The target is NatE, an N-terminal methionine N(alpha)-acetyltransferase from Rotaria.

Target sequence: MNRFFSRRIKKAKKNSSSIQIYHHRLFPWEDLIDVLYPLFYADYQYEDLIALINAANHIFCAYDENEGCVGCALLKDSSIRGLYVSLFGVRQSSQHRGVGTQLLEKIIRWARRTYYRFISLHVHVLNHKAIGLYEKVGFRKEDYLTNFYYQSSKPKPDAFQMILYLR

The binder is a helical minibinder of 63 residues, starting from this sequence: MDKEKFKKLLDEYGEISSHLKPDLKVILENFDNYSEEEQEKLYNVFKKLLEKKKKEKEEKKKQ

The predicted pose of the binder on its target:
């Protein structure tokens, strides 16, 4: 059996969801708001999400066959051929299913095939789950930024700058 | 579009929404790489949203 079909059957075998990652040309506003607003409303106003979506250069979304959009990433071109991750999120109900890993791996593969030299982001120093995910896919802590999130409702408003080099 | 006018707008926005400062910095650093149409679009979007945020901030002070 030389069919690609048997590989797809193996993927479904381990309780893994059927997740499809899509690189959008036309931005799916409702999907983006539905995923991001519940995750970020404590520190970001609705207008801030609208501003970030309008300023995004690339948008990737993860779709579950039964639940629709379960994750997304807003990406911005930066100077020196960098790619900046503005916001990255997976619905709370869909976490621990590998959605975040699949989304990041797709972005990394796509960025590596284009002219980008690196991907960068900022993450709250106490967000150990996100840091662990970013390190798993190859990001490394490059800088510590004191009081970076000074308006945050969370304790210790510091950030790591994390970078993944594509070359 | 005038880069200093754009910068002034983004600086004002970042004072109200400091979580966006890294993104605003990236946008400003790439200003000259945007077309004039894209520059004007982003300016008008941020201007409209800033006005809305100021209105909401003033309403919260009245409570």
């Amino acid at each position: 059996m030389n069919r690609f079909f048997s590989r797809r059957i193996k993927k479904a075998k381990k309780n893994s969801s059927s997740i499809q990652i899509y690189h959008h040309r036309l931005f799916p506003w409702e999907d983006l708001i539905d995923v991001l607003y519940p995750l970020f409303y404590a520190d970001y106003q609705y207008e801030d999400l609208i501003a970030l979506i309008n300023a995004a250069n690339h948008i990737f979304c993860a779709y579950d066959e039964n639940e629709g959009c379960v994750g997304c990433a807003l990406l911005k071109d930066s100077s020196i051929r960098g790619l900046y991750v503005s916001l990255f999120g997976v619905r709370q109900s869909s976490q621990h299913r590998g959605v975040g890993t699949q989304l990041l791996e797709k972005i990394i593969r796509w960025a590596r095939r284009t002219y980008y030299r690196f991907i960068s982001l900022h993450v709250h120093v106490l967000n150990h789950k996100a840091i662990g995910l970013y390190e798993k896919v190859g990001f490394r802590k490059e800088d510590y930024l004191t009081n970076f999130y000074y308006q945050s409702s969370k304790p210790k408003p510091d950030a790591f700058q994390m970078i993944l080099y594509l070359r | 579009m005038d880069k200093e006018k754009f910068k002034k707008l983004l600086d004002e926005y970042g004072e109200i929404s400091s979580h966006l400062k890294p993104d605003l910095k990236v946008i400003l650093e790439n200003f000259d790489n945007y077309s004039e149409e894209e520059q004007e679009k982003l300016y008008n979007v941020f201007k409209k949203l800033l006005e809305k945020k100021k209105k909401e901030k003033e309403e919260k002070k009245k409570q």

The site on the target spans a helical stretch from E47 to A55, strand residues including K76, D77, Y84 and S86, and loops carrying D43, Y44 and F148. All structures and effects described here come from computation, not from experiment. Each step mutates the parent sequence, meaning the best design so far, and is compared with it.

## Step 1: H19N

What does H19N, in the binder's second helix, do to the interaction?

The variant is predicted to bind more weakly. H19 hydrogen-bonds to the backbone of target D43 and rests against D43, Y44 and Y149. Asparagine keeps the hydrogen bond but loses the packing, probably because its amide offers less surface than the ring. The parent sequence stays.

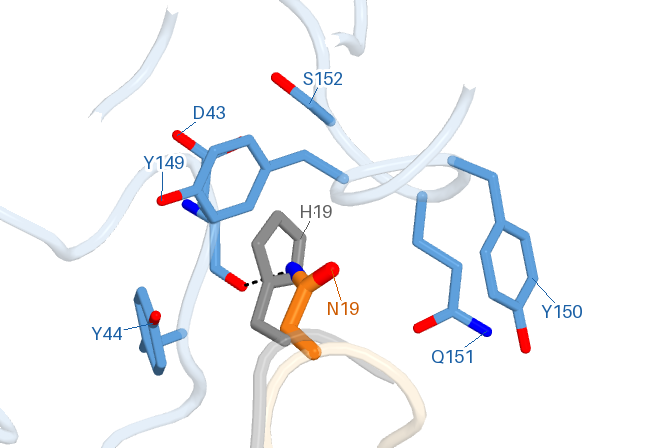
H19N near target D43, Y44 and Y149, with the old side chain in gray, the new one in orange and target residues in blue. Here and below, any dashes link polar atoms that lie close in one sampled model; the description keeps to bonds found in a majority of the models.

## Step 2: S17H

How does the binder respond to S17H, in the loop before its second helix?

The modelled interaction gets much weaker, and the mutation is dropped. S17 hydrogen-bonds to target D48, whereas the histidine variant cannot be placed reliably on the target. A small hydroxyl may suit this spot better than a bulky ring.

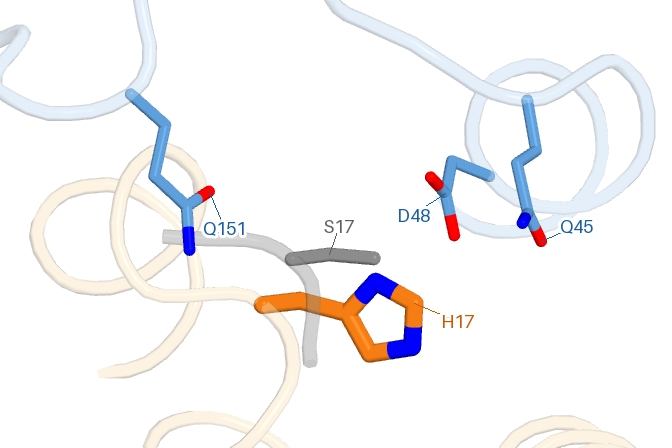
S17H beside target Q45, D48 and Q151.

## Step 3: H19G

What happens when H19G removes the binder's side chain at position 19?

Predicted binding is far weaker, so H19 stays. The variant has no dependable position on the target. Glycine has no side chain to reach target D43, Y44 or Y149, and its flexibility may also loosen the helix.

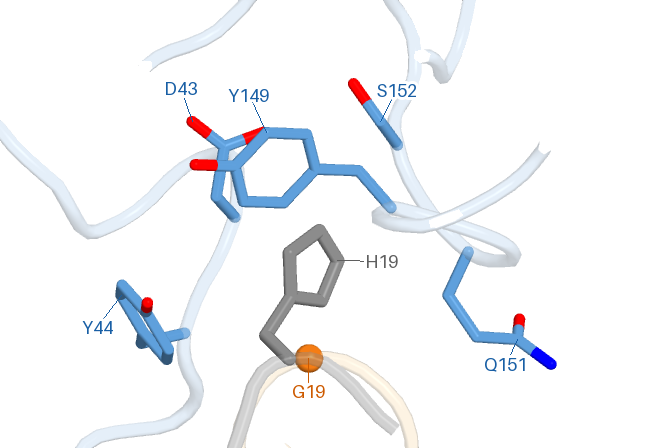
H19G with target D43, Y44 and Y149.

## Step 4: I27V

What follows from I27V, which trims one carbon from the binder's second helix?

This variant is predicted to bind much more weakly and is set aside. I27 lies against target A55 and K76, but with valine the arrangement of the complex becomes uncertain. The shorter side chain may fall short of these nonpolar surfaces, though that is a small difference for so large an effect.

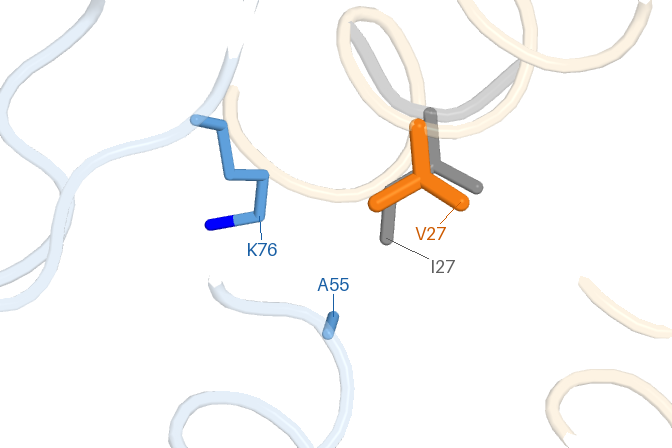
I27V next to target A55 and K76.

## Step 5: N30K

How does N30K, further along the binder's second helix, affect the interaction?

It becomes much weaker in the model, and N30 is retained. Asparagine hydrogen-bonds to the backbone of target D77 and touches S78. No reliable complex emerges with lysine, which is plausibly too long for that backbone bond and would bring a positive charge near target K76.

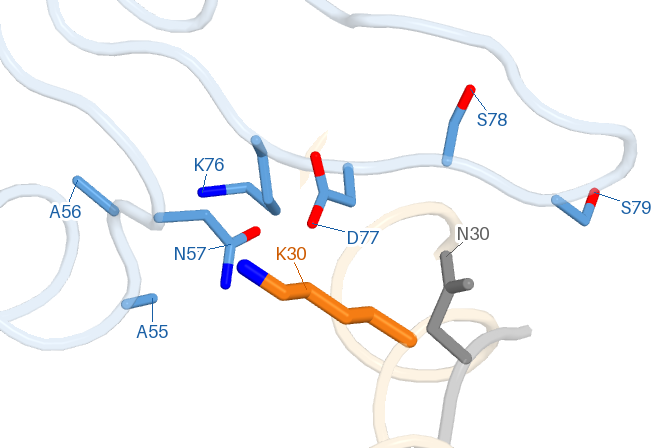
N30K, overlaid on the parent's pose, near target K76, D77 and S78.

## Step 6: F46K

What is the effect of F46K in the binder's third helix?

Much weaker binding is predicted, leaving the parent sequence in place. F46 covers target A51, and the lysine variant finds no well-defined placement. An alanine methyl group cannot compensate a charge, so this contact probably calls for a hydrophobic partner.

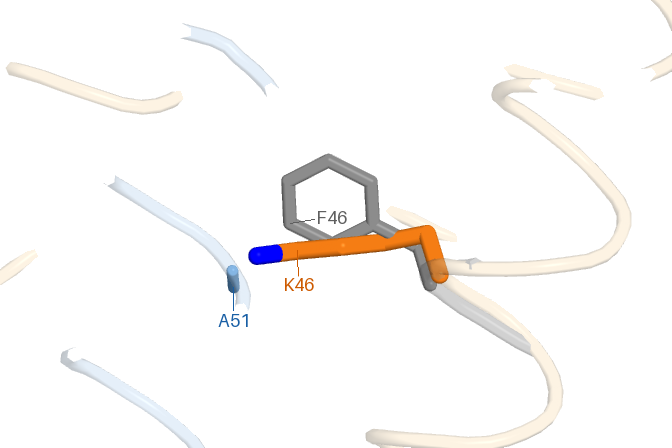
F46K, overlaid on the parent's pose, facing target A51.

## Step 7: H19P

How does the binder fare with proline at position 19, the mutation H19P?

The modelled interaction weakens sharply, and proline is not kept. Where H19 engages target D43, Y44 and Y149, this variant gives no trustworthy binding geometry. Proline cannot donate a hydrogen bond to the D43 backbone, and its ring may distort the start of the helix.

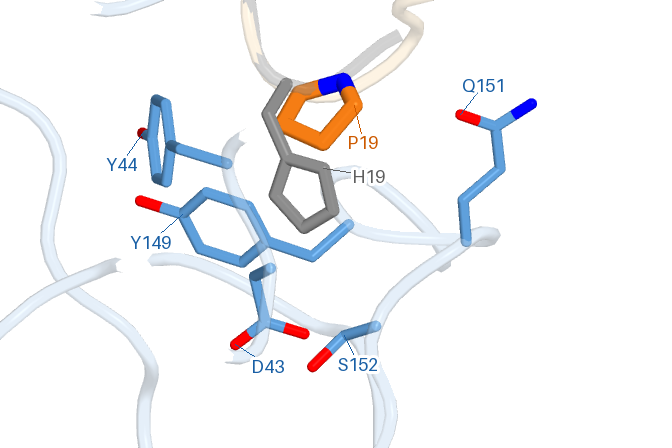
H19P, overlaid on the parent's pose, with target D43, Y44 and Y149.

## Step 8: K60Y

What does K60Y do near the end of the binder's third helix?

The binder is predicted to bind far more weakly, so K60 remains. This lysine has no consistent partner on the target, yet the tyrosine variant cannot be positioned with confidence. The contacts do not explain the result.

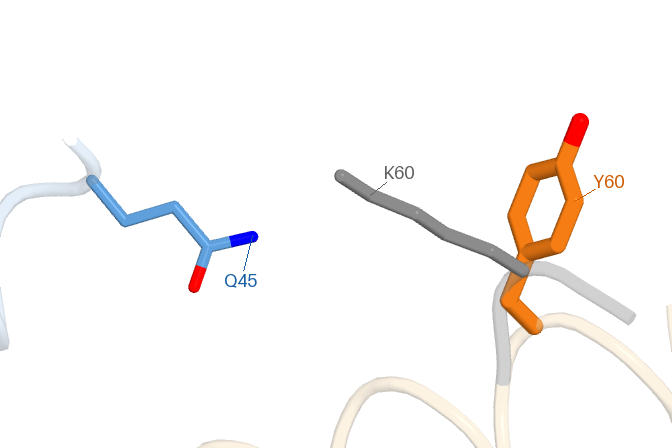
K60Y, overlaid on the parent's pose, with target Q45.

## Step 9: D23M

What comes of D23M, in the middle of the binder's second helix?

The modelled interaction gets much stronger, and this variant becomes the parent sequence. D23 hydrogen-bonds to target S86 and sits against L52, K76 and S86. Methionine gives up the hydrogen bond and the K76 contact, keeps L52 and S86, and reaches A55. A flexible hydrophobic chain probably suits L52 and A55 better than a carboxylate, which is costly to shield from water.

Other contacts shift too. Binder Y34 and K41 gain hydrogen bonds to the backbones of target D77 and N54, respectively, and binder E38 gains one to target N57. Binder H19 stops packing against target D43.

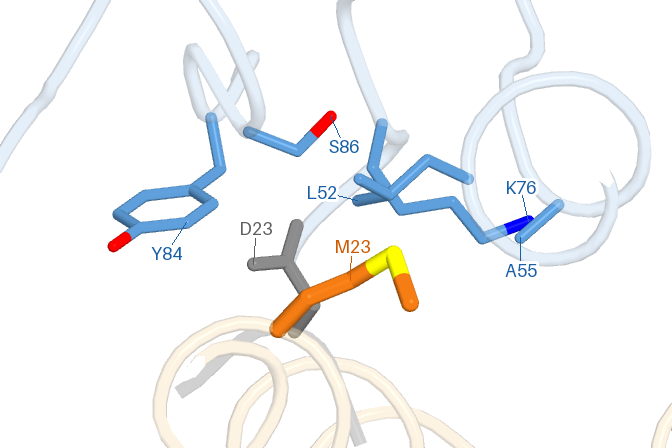
D23M among target L52, A55, K76 and S86.

## Step 10: K53R

How does K53R, exchanging one positive residue for another in the binder's third helix, turn out?

Binding is predicted to be weaker, and lysine stays. K53 forms a salt bridge with target D48 and a hydrogen bond to Q45. Arginine preserves the salt bridge and leans against E47, but loses the Q45 bond. Lysine's compact tip seems better shaped to serve Q45 and D48 together.

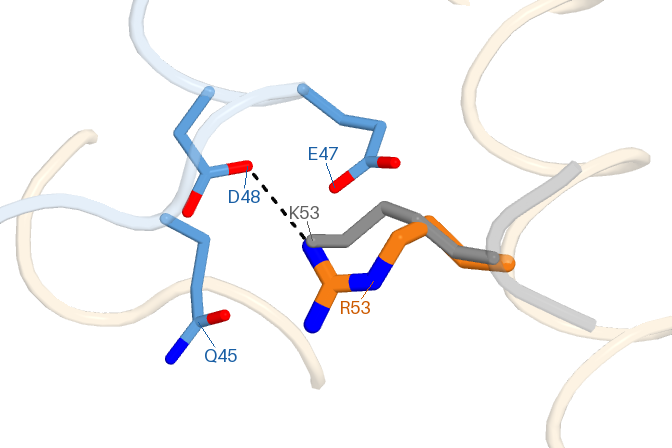
K53R with target Q45, E47 and D48.

## Step 11: P22F

What happens when P22F puts an aromatic ring in the binder's second helix?

The variant is predicted to bind much more weakly and is discarded. P22 touches target F148, while phenylalanine also reaches Y84 and H122. Binder M23, V45 and F46 pick up contacts with target K76, A51 and A55, respectively. However, binder Y13 and S17 lose their hydrogen bonds to target D48, and binder S18 loses its bond to target Q151. The larger ring may shift the binder, adding packing at the expense of more valuable polar contacts.

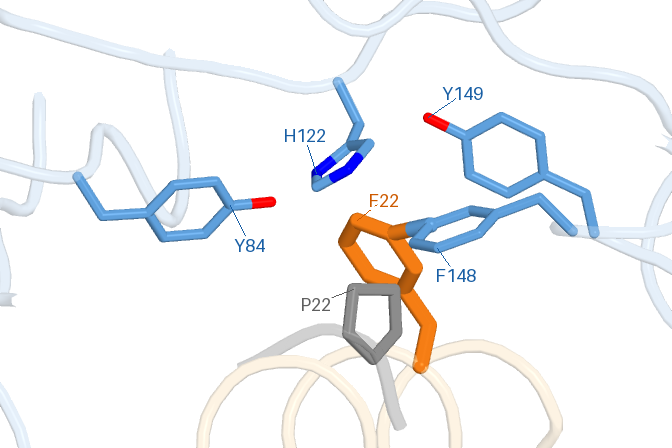
P22F near target Y84, H122 and F148.

## Step 12: L42R

How does L42R, in the binder's third helix, change the interaction?

In the model it gets far weaker, so leucine is kept. L42 rests on target A55, and the arginine variant has no settled position. As with F46K, the likely problem is a charged group facing a small nonpolar residue.

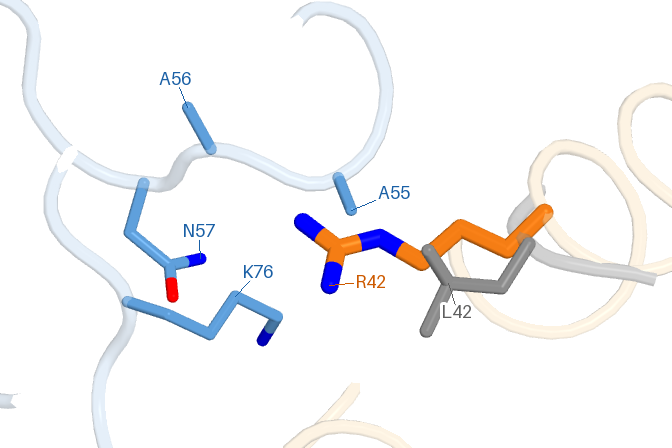
L42R beside target A55, N57 and K76.

## Step 13: H19N

What does H19N do in a binder that now carries M23?

It is predicted to bind more tightly, and the mutation joins the parent sequence. In this background, H19 only grazes target D43 and Y44. Asparagine hydrogen-bonds to the D43 backbone and settles against Y44. In step 1, the same mutation displaces a well-engaged histidine, whereas here there is little to lose. Its value therefore appears to depend on how the rest of the binder sits.

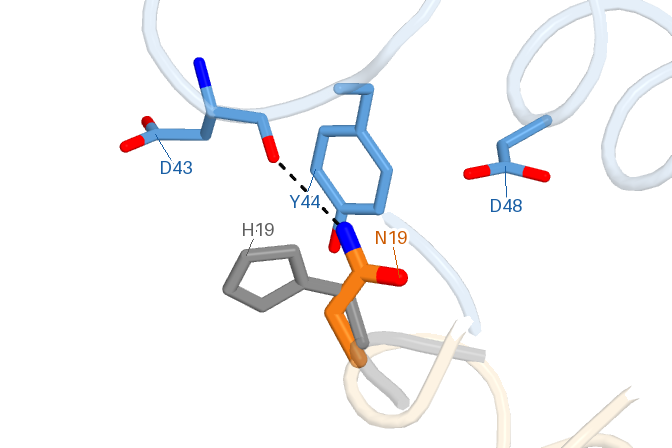
H19N with target D43, Y44 and D48.

## Step 14: L20I

What results from L20I, which moves a side-chain branch in the binder's second helix?

The modelled interaction is much weaker, and L20 stays. Both residues contact target Y44, D48 and L52. Elsewhere, binder K21 gains contact with target Y150, while binder N30 loses its hydrogen bond to the target's D77 backbone. Branching closer to the backbone may nudge the helix, but the unchanged local contacts offer no clear explanation.

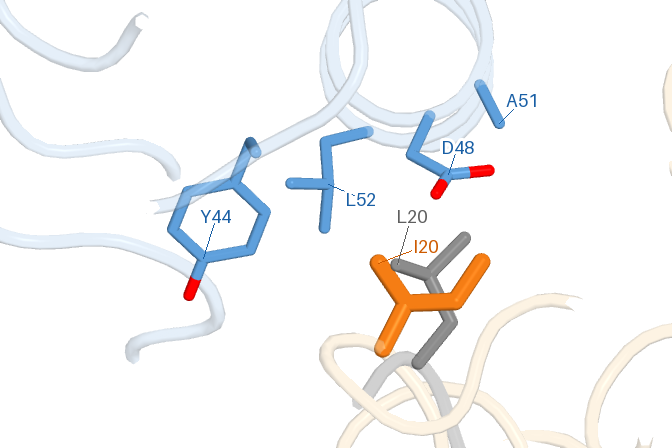
L20I among target Y44, D48 and L52.

## Step 15: S17H

How does S17H fare in a binder carrying both N19 and M23?

Far weaker binding is predicted, so serine remains. Histidine hydrogen-bonds to target D48, just as serine does. Yet binder Y13 loses its own bond to D48, binder N30 loses the target's D77 backbone, and binder L49 loses target I50. Together with step 2, this suggests that the ring is hard to accommodate without disturbing the wider interface.

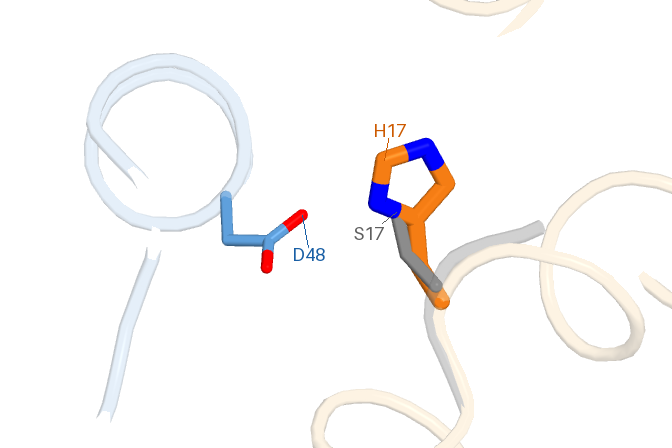
S17H next to target D48.

## Step 16: N30R

What is the effect of arginine at binder position 30, the mutation N30R?

The interaction weakens greatly in the model, and the parent sequence is unchanged. N30 bonds to the backbone of target D77 and lies against S78 and S79, while the arginine variant cannot be placed with any assurance. Lysine behaves similarly, so long positive side chains seem poorly matched to this strand.

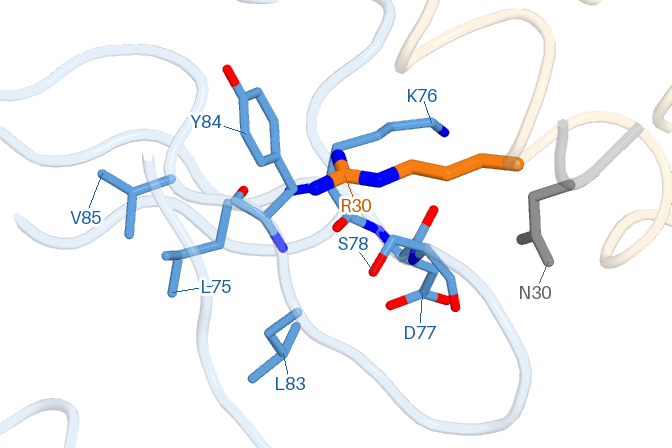
N30R, overlaid on the parent's pose, near target K76, D77 and S78.

## Step 17: Y34V

What does Y34V do in the loop between the binder's second and third helices?

The variant is predicted to bind more weakly and is not carried forward. Y34 lies along target K76 and hydrogen-bonds to the D77 backbone, whereas valine makes no lasting contact. Binder E38 also loses its hydrogen bond to target N57 and its salt bridge with K76, and binder K41 loses the target's N54 backbone. New contacts from binder P22 to target Y84 and binder I27 to target A55 apparently do not compensate. Tyrosine's reach and hydroxyl probably steady this edge of the interface.

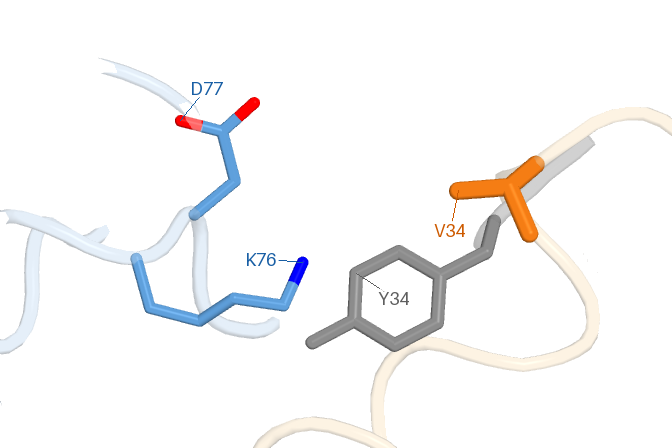
Y34V with target K76 and D77.

## What this target wants

The best design combines D23M and H19N, and is predicted to bind much more tightly than the start, with a confidently modelled interface.

Final sequence: MDKEKFKKLLDEYGEISSNLKPMLKVILENFDNYSEEEQEKLYNVFKKLLEKKKKEKEEKKKQ

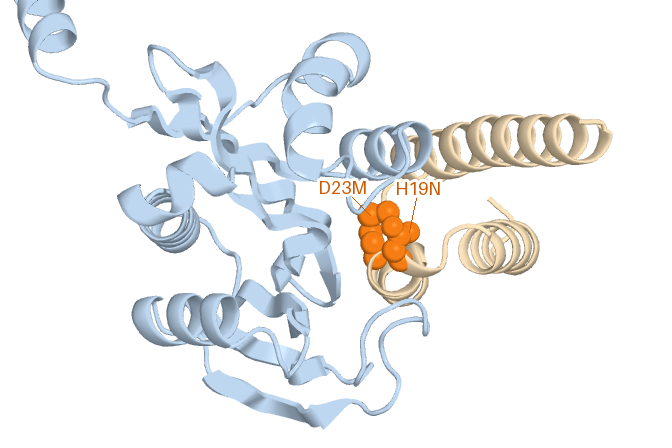
The whole final complex, with the target in pale blue, the binder in pale orange and the side chains changed by H19N and D23M as orange spheres.

The predictions favor hydrophobic binder residues over target A51, L52 and A55. Methionine at binder position 23 brings the largest gain, supported by L20, L42 and F46, with I27 against neighboring target K76. Shape matters as well, since leucine is preferred to isoleucine at 20 and isoleucine to valine at 27.

Around this patch, the predictions favor well-fitted polar groups. Target D48 takes hydrogen bonds from binder Y13 and the small S17, and a salt bridge from K53, which also reaches target Q45. The target's D77 backbone is served by binder N30 and Y34. Its D43 backbone suits asparagine at binder position 19 once M23 is present.

The models argue against positive charges at binder positions 30, 42 and 46, bulky rings at 17 and 22, glycine or proline at 19, valine at 34, arginine at 53 and, for unclear reasons, tyrosine at 60. They also suggest that extra packing is a poor trade when it costs the hydrogen bonds to target D48.